# A Minibinder Against a PQQ-Binding-Like Beta-Propeller

The target is a PQQ-binding-like beta-propeller repeat protein from Streptomycetaceae, or possibly one domain of it. All structures and binding effects here are estimates from a structure prediction model, not measurements.

Target sequence: MASIRGTGPWRASVVDHRQAEGPPPYERARPAGAPLARRGDLAVHGSPGSVALRDADGRTRWTHSFAGRPNAAHLSGDRVLVTTDSLEYTPWGLLGPALLLDLADGRLVAELRGERAAARGGGRFVLGLEGYGEFVTRAYDREGAETDHWPSYGHYVVGTGLRVVEADRRLPTRGRVVRLLSGGTVVPGPALSDPQPPKPVVLPDGTILLLDGPAVLAVGRDLDTYVLADLGPAAGPRTAPTVRALRRDGDGLVAVVAEQHAAEPTRYTVDTWTLTLRGGA

Starting binder: MREMTEEERRNEFLIRRLLRRAEEVYEISSYGLEERLIERLREDPERMREVLEEWMEAFRRDRPFFIRL

Predicted complex (target, then binder):
Amino acid sequence: MASIRGTGPWRASVVDHRQAEGPPPYERARPAGAPLARRGDLAVHGSPGSVALRDADGRTRWTHSFAGRPNAAHLSGDRVLVTTDSLEYTPWGLLGPALLLDLADGRLVAELRGERAAARGGGRFVLGLEGYGEFVTRAYDREGAETDHWPSYGHYVVGTGLRVVEADRRLPTRGRVVRLLSGGTVVPGPALSDPQPPKPVVLPDGTILLLDGPAVLAVGRDLDTYVLADLGPAAGPRTAPTVRALRRDGDGLVAVVAEQHAAEPTRYTVDTWTLTLRGGA
Amino acid sequence: MREMTEEERRNEFLIRRLLRRAEEVYEISSYGLEERLIERLREDPERMREVLEEWMEAFRRDRPFFIRL
């Protein structure tokens, strides 16, 4: 059983804390033009209505056309899984199909449905799918056949086999980091303070950083967990709704808590912490 | 206490889905925003429809959108 320890190889210090009125922190996760996924010399690129595999020279090896917009891609073995947005309403909102493609030639192996995809090795994947009142994660083999399922509220998949599992946001439970072993065994780490921490920052050594309540936690590949920084009570629980984020900023970090005004829901009081980050290998 | 129509249930579901999509796109986590928004919009189904249409248009254009009420 993993526990929170006092120290680890990374260090951070809060060097600034500012408060201002402003918008919530809306910033794109992926730069314009960046590939959806990369492995070695190969890169998966998306555009409205298509996804393409390109080699190191920028030459297109194949293109696969579909209705909608690709939003992410995942590589495993001889497969590419592309999750998509539908630009038309569906019973799942704007969730389009998940396209399981052959890596060599881009042919469609299977059409699935889901989001928050993760690769599991050997051309296998998991996908989550929300219905009314439940969220189910399903595991698929390289031919797109379901091999397992369980109730959950999605997964953030980070490299090195670590995941953050969100709690069901309709039930007040805690999230946790888990480690997925190659045989499918799930090893749970400690429970988090928040049911829905923002997407983790992944560091070069595979350590992930999480904003969890007033703390920035570091979680290593073996689930070794320590407090990297404590942002103090200003980052703690609020009575009004909040938006929270943790981002890499150059060699450091930025943490944000934006609290919505009670009387004017388009107005937020935004707290921003700037942190230095050092260490690792 | 009134029963929601099927359209109202669909619109509520779509708004929740858009909020979750925004969390993924902008790498944020929200707490209490969905609950507060839905509570307000359930009392005003026409406003719920208007919010959904506004957010759908922003999503289709791949532009940021704000949570409003």
């Amino acid at each position: 059983m993993a526990s929170i320890r006092g120290t680890g190889p990374w260090r951070a210090s809060v060097v600034d804390h500012r408060q201002a009125e402003g918008p919530p922190p809306y910033e794109r996760a992926r730069p314009a033009g960046a590939p959806l996924a990369r492995r070695g010399d190969l890169a998966v690129h998306g555009s409205p209505g298509s996804v393409a595999l390109r080699d190191a020279d920028g030459r297109t090896r194949w293109t696969h056309s579909f209705a909608g917009r690709p939003n992410a891609a995942h590589l495993s073995g001889d497969r590419v899984l592309v999750t998509t947005d539908s630009l038309e309403y569906t019973p799942w909102g704007l969730l389009g199909p998940a396209l399981l493609l052959d890596l060599a030639d881009g042919r469609l192996v299977a059409e699935l449905r889901g989001e928050r995809a993760a690769a599991r090795g050997g051309g296998r994947f998991v996908l989550g799918l929300e219905g009314y009142g439940e969220f189910v994660t399903r595991a698929y083999d390289r031919e797109g056949a379901e091999t397992d399922h369980w109730p959950s509220y999605g997964h953030y998949v980070v490299g090195t086999g670590l995941r953050v599992v969100e709690a069901d946001r309709r039930l007040p439970t805690r999230g946790r980091v888990v480690r997925l072993l190659s045989g499918g065994t799930v090893v749970p780490g400690p429970a988090l303070s928040d049911p829905q921490p923002p997407k983790p920052v992944v560091l070069p050594d595979g350590t992930i950083l999480l904003l969890d309540g007033p703390a920035v936690l570091a979680v290593g590949r073996d689930l070794d967990t320590y407090v990297l920084a404590d942002l103090g009570p200003a980052a703690g629980p609020r009575t009004a709704p909040t938006v929270r984020a943790l981002r890499r900023d150059g060699d450091g970090l930025v943490a944000v808590v934006a609290e919505q005004h009670a009387a004017e829901p388009t107005r937020y009081t935004v707290d921003t912490w700037t942190l230095t980050l050092r260490g690792g290998a | 206490m009134r029963e929601m129509t099927e359209e109202e249930r669909r619109n509520e579901f779509l708004i929740r889905r858009l909020l979750r999509r925004a969390e993924e796109v902008y790498e944020i986590s929200s707490y209490g925003l969905e609950e507060r928004l839905i509570e307000r919009l359930r009392e005003d189904p026409e406003r719920m429809r208007e919010v959904l249409e506004e957010w759908m248009e922003a999503f289709r254009r791949d532009r940021p959108f704000f949570i409003r009420l």

The binder has 69 residues and three helices. Helix 1 sets F13 against target W92 and Y132, while its R17, R20 and R21 form salt bridges with target E115, E130 and D85. In the following loop, binder I28 touches target Y26 and V243, and binder S29 pairs backbones with target R244. Helix 2 lies against target P241, and helix 3 brings F59 to target L94.

Each mutant is compared with the reference, the best design so far, which is initially the starting binder.

## Y31L + R40E

With Y31L + R40E, the binder's predicted hold is neither tighter nor looser. Both mutations lie in helix 2. L31 keeps the backbone hydrogen bond to target T242, which needs no particular side chain, and adds contact with target P195 and R244. E40 gives up the arginine's contact with target P265. Gain and loss may cancel, or both may be minor. The reference stays.

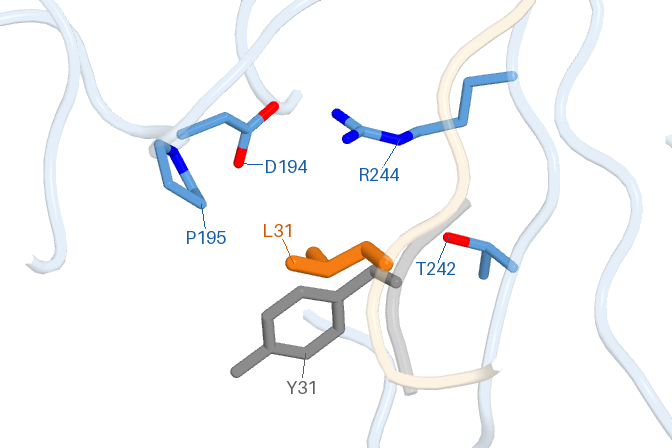
Binder Y31L with target D194, P195, T242 and R244, showing the old side chain in gray, the new in orange and target residues in blue. These views use one predicted model apiece and draw its polar contacts as dashes; some don't hold up in repeat predictions, and the text doesn't count them.

## Y26I + R60H

The predicted consequence of Y26I + R60H is weakened binding. At the end of helix 1, I26 still touches target Y26, but trades target E27 for R28 and loses the backbone hydrogen bond to target R247. Neighboring V25 stops pairing with target A29. In helix 3, H60 keeps its hydrogen bond to target L87's backbone and adds one to target R69. The losses suggest that branched isoleucine fits less well than a flat ring, though neither mutation is tested alone.

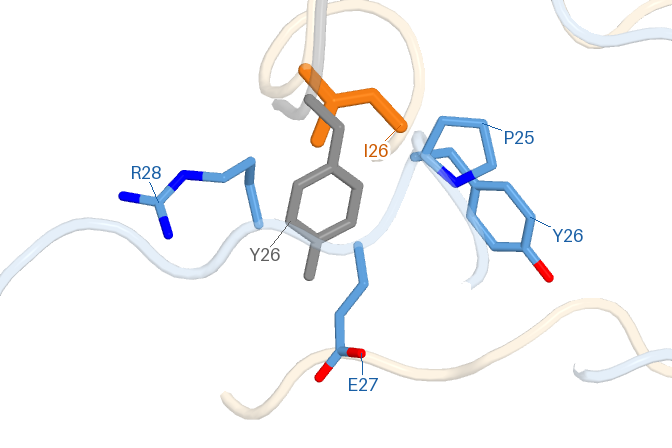
Binder Y26I with target P25, Y26, E27 and R28.

## E23L + D62N + L69V

If E23L + D62N + L69V is made, binding is likely to be poorer. In the loop after helix 3, neutral N62 still touches target R69 but forfeits aspartate's salt bridge with target R28. Binder V25 also lets go of target R28 and A29. Positions 23 and 69 lose only faint contacts, with target Q196 and P265 respectively. The missing charge at 62 is therefore a plausible cause.

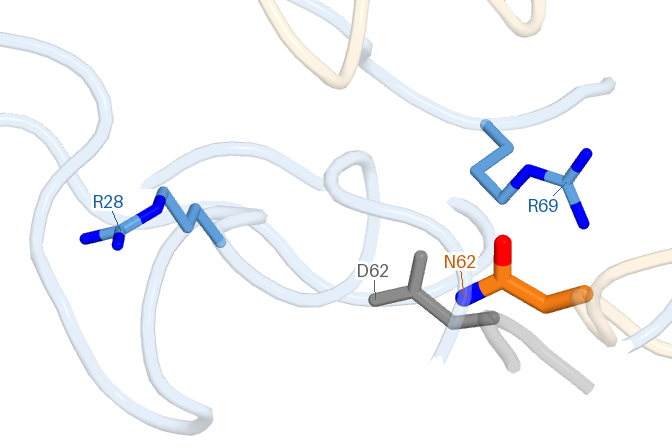
Binder D62N with target R28 and R69.

## S29R + D62E

S29R + D62E leaves the modelled grip about the same. R29 keeps the backbone pairing with target R244 but loses the hydrogen bond to target Q196. It reaches a salt bridge with target E166 while approaching the positive target R116, perhaps an even trade. E62 exchanges the salt bridge with target R28 for one with R69, suggesting that an acid here can use either arginine. Neither mutation is kept.

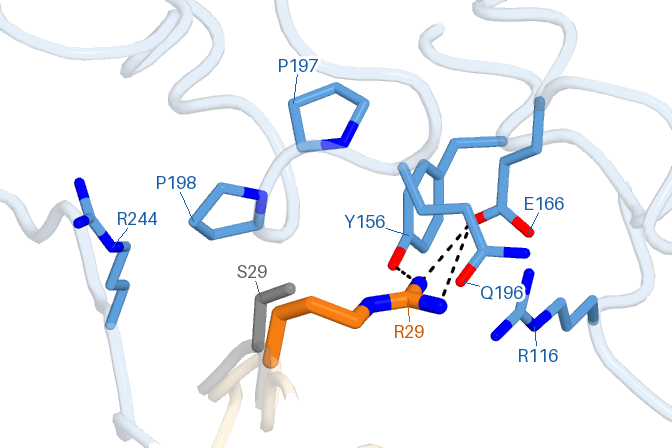
Binder S29R with target R116, Y156, E166, Q196, P197, P198 and R244.

## V25A + R60P

The expected consequence of V25A + R60P is weaker binding. The smaller A25 loses contact with target R28 and the backbone pairing with target A29. P60 touches target L94 but no longer hydrogen-bonds to target L87. Proline lacks a backbone NH and may distort helix 3, which would fit the loss of binder F59's contact with target D85. Either mutation could be responsible.

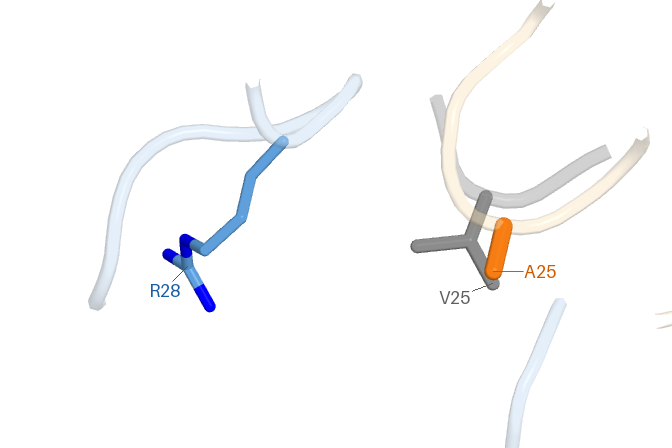
Binder V25A with target R28.

## E24D + E27G + M56E

If E24D + E27G + M56E is made, binding is likely to be better. In helix 1, E24 only grazes target A29, whereas D24 forms a salt bridge with target R116. G27 surrenders a salt bridge with target K199, but may let the loop turn more easily. In helix 3, E56 preserves methionine's contacts with target Y89 and L94. Binder R17 also gains contact with target L95, while Y31 loses its pairing with target T242.

The new salt bridge is an appealing explanation, but its contribution is not isolated. This mutant becomes the reference.

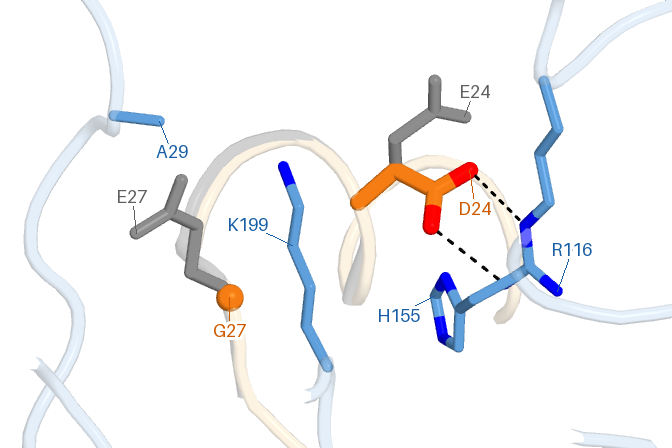
Binder E27G and E24D with target A29, R116, H155 and K199.

## R16G + E23P

With R16G + E23P, the predicted hold is much looser. In the current reference, binder E23 forms a salt bridge with target R169 and a hydrogen bond with target Q196, and proline makes neither. G16 removes a positive charge near target R169, which might otherwise help. However, glycine and proline both tend to destabilize helices. The binder shifts position and its R21 leaves target N71, consistent with a disturbed helix 1.

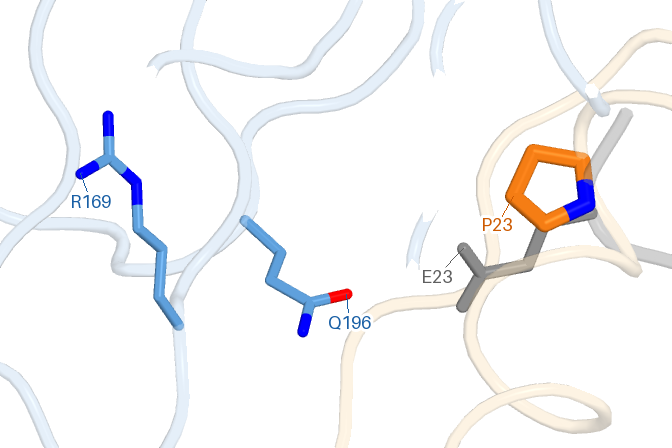
Binder E23P with target R169 and Q196.

## F66W + I67L

F66W + I67L is predicted to preserve binding. In the binder's tail, W66 rests against target Y26 as phenylalanine does. L67 joins it there but loses a backbone hydrogen bond to target Q260. The extra hydrophobic contact brings no evident net benefit, and the reference stays.

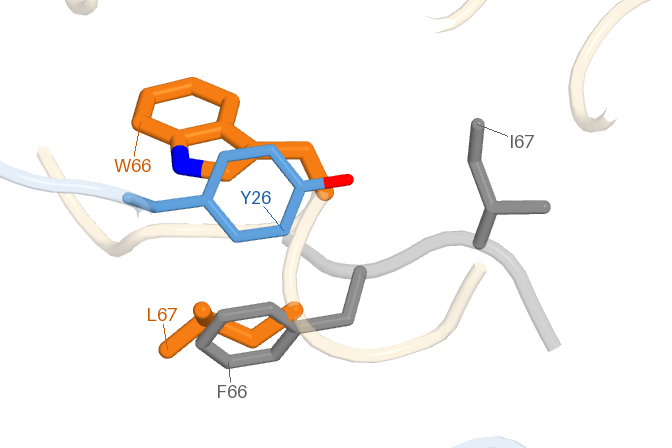
Binder I67L and F66W with target Y26, the old binder superimposed on the new pose.

## R10N + R21A

If R10N + R21A is made, binding is likely to be far poorer. Early in helix 1, N10 replaces glancing contacts with a hydrogen bond to target Y132. Further along, A21 loses both arginine's salt bridge with target D85 and its contact with target N71. Binder R60 and F66 also lose contacts, with target L87 and Y26 respectively. Removing the long, positive side chain at 21 is the likelier cause.

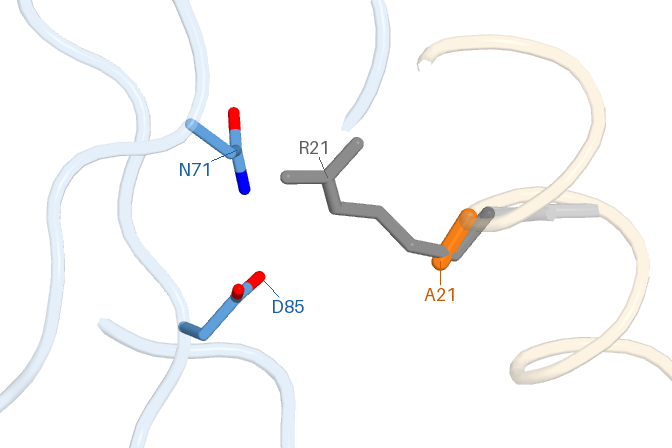
Binder R21A with target N71 and D85.

## L19I + A22Q

L19I + A22Q tightens the predicted hold. Both positions are in helix 1, and neither has a lasting target contact beforehand. I19 still has none, while Q22 just brushes target Y26. Elsewhere, binder R20 gains contact with target Y153, and R16 no longer crowds target R169. The mutated residues' own contacts explain little, so the benefit may be indirect. This mutant becomes the reference.

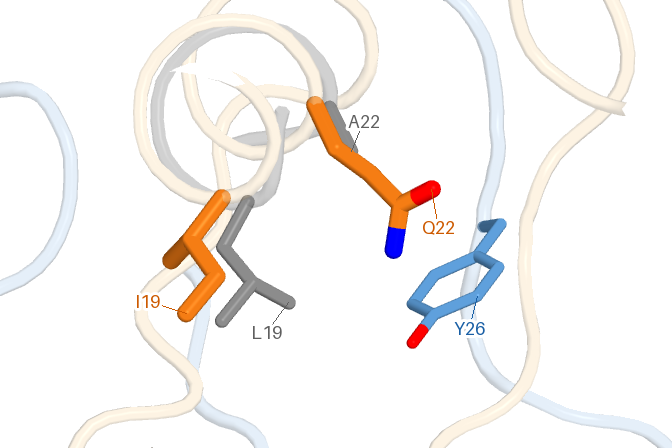
Binder A22Q and L19I with target Y26.

## L33K + P64K

The computed consequence of L33K + P64K is greatly weakened binding. In helix 2, L33 nestles against target P241 and Q260. K33 keeps P241 and hydrogen-bonds to target Y268, but loses Q260 and places a charge where leucine offered a nonpolar surface. K64 largely abandons proline's contact with target Y26 and may loosen the tail, where binder I67 loses its hydrogen bond to target Q260. Either lysine could account for the decline.

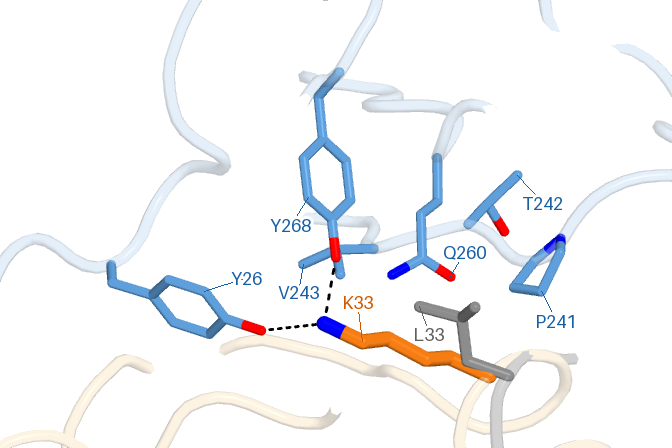
Binder L33K with target Y26, P241, T242, V243, Q260 and Y268.

## Y26F + E34T

If Y26F + E34T is made, binding is likely to improve. Unlike the earlier isoleucine, F26 retains all of tyrosine's contacts, touching target Y26, E27 and R28 and keeping the backbone hydrogen bond to target R247. The hydroxyl thus seems dispensable. In helix 2, T34 drops a salt bridge with target R169, while binder R20 gains one with target E115. Which mutation drives the improvement is unclear. Both enter the reference.

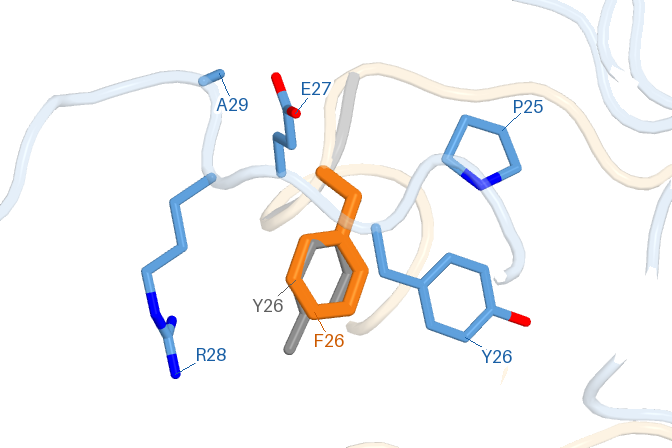
Binder Y26F with target P25, Y26, E27, R28 and A29.

## I28F + F59Y

With I28F + F59Y, the modelled hold is far looser. In the loop, F28 keeps isoleucine's contacts with target Y26 and V243 and adds A245. In helix 3, Y59 keeps phenylalanine's contacts and adds a hydrogen bond to target L94's backbone. Binder D62 now lies near the similarly negative target D85. These contacts hardly explain so large a decline, although the added bulk may strain closely fitted sites.

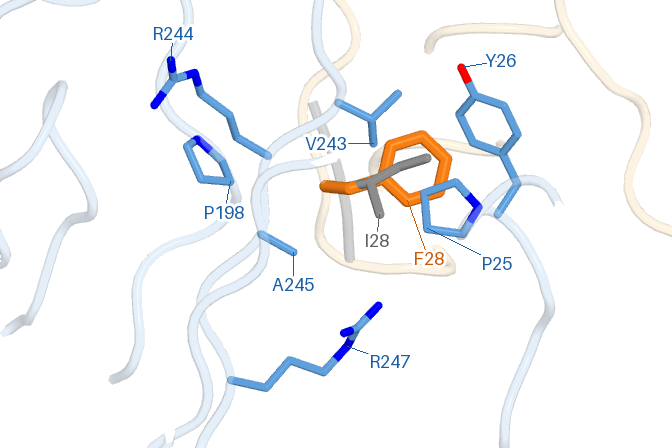
Binder I28F with target P25, Y26, P198, V243, R244, A245 and R247.

## L14V + E56D

L14V + E56D is expected to preserve binding. In helix 1, the smaller V14 still reaches target Y89. In helix 3, D56 exchanges contact with target L94 for a hydrogen bond to target Y89. Binder R21 loses contact with target N71 but keeps its salt bridge. Both positions seem to tolerate shortening, and the reference stays.

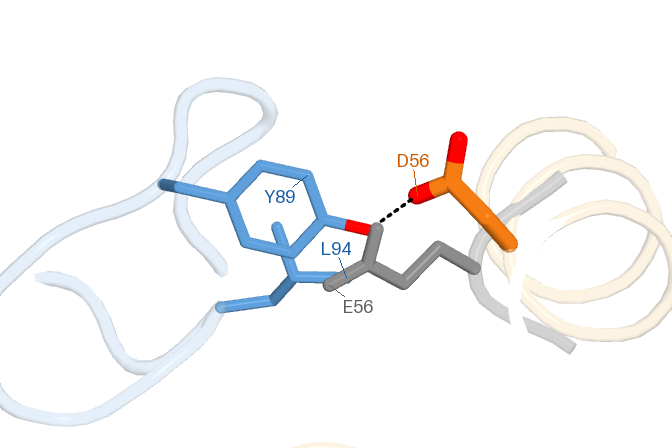
Binder E56D with target Y89 and L94.

## The resulting design

The best design carries L19I + A22Q + E24D + Y26F + E27G + E34T + M56E. It is predicted to bind far better than the starting binder, with a confidently modelled interface.

Final binder: MREMTEEERRNEFLIRRLIRRQEDVFGISSYGLTERLIERLREDPERMREVLEEWEEAFRRDRPFFIRL

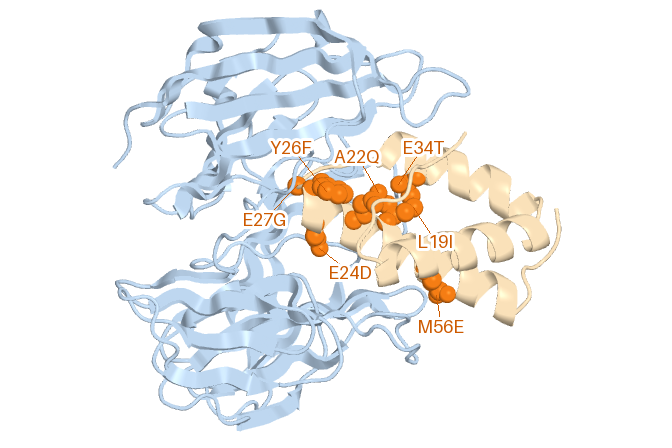
The whole final complex, with the target in pale blue, the binder in pale orange and side chains that differ from the start as orange spheres.

## What this target wants from a binder

Because the mutations come in groups, preferences at single positions remain inferences.

The predictions favor complementary charges. Binder R17 and R20 face target E115 and E130, and binder R21 pairs with target D85. Acids suit binder position 24, beside target R116, and position 62, near target R28 and R69.

They also favor well-fitted nonpolar side chains: binder F13 against target W92 and Y132, V25 against target R28, an aromatic ring at 26 and I28 against target Y26, L33 against target P241, and F59 against target L94. The binder's backbone at 25, 26 and 29 should stay positioned to hydrogen-bond with target A29, R247 and R244. Binder positions 14, 31, 56 and 66 appear more forgiving.

The predictions argue against stripping the charge from binder position 21 or 62, putting glycine or proline into the contacting helices, placing lysines at 33 and 64, and enlarging 28 and 59 together.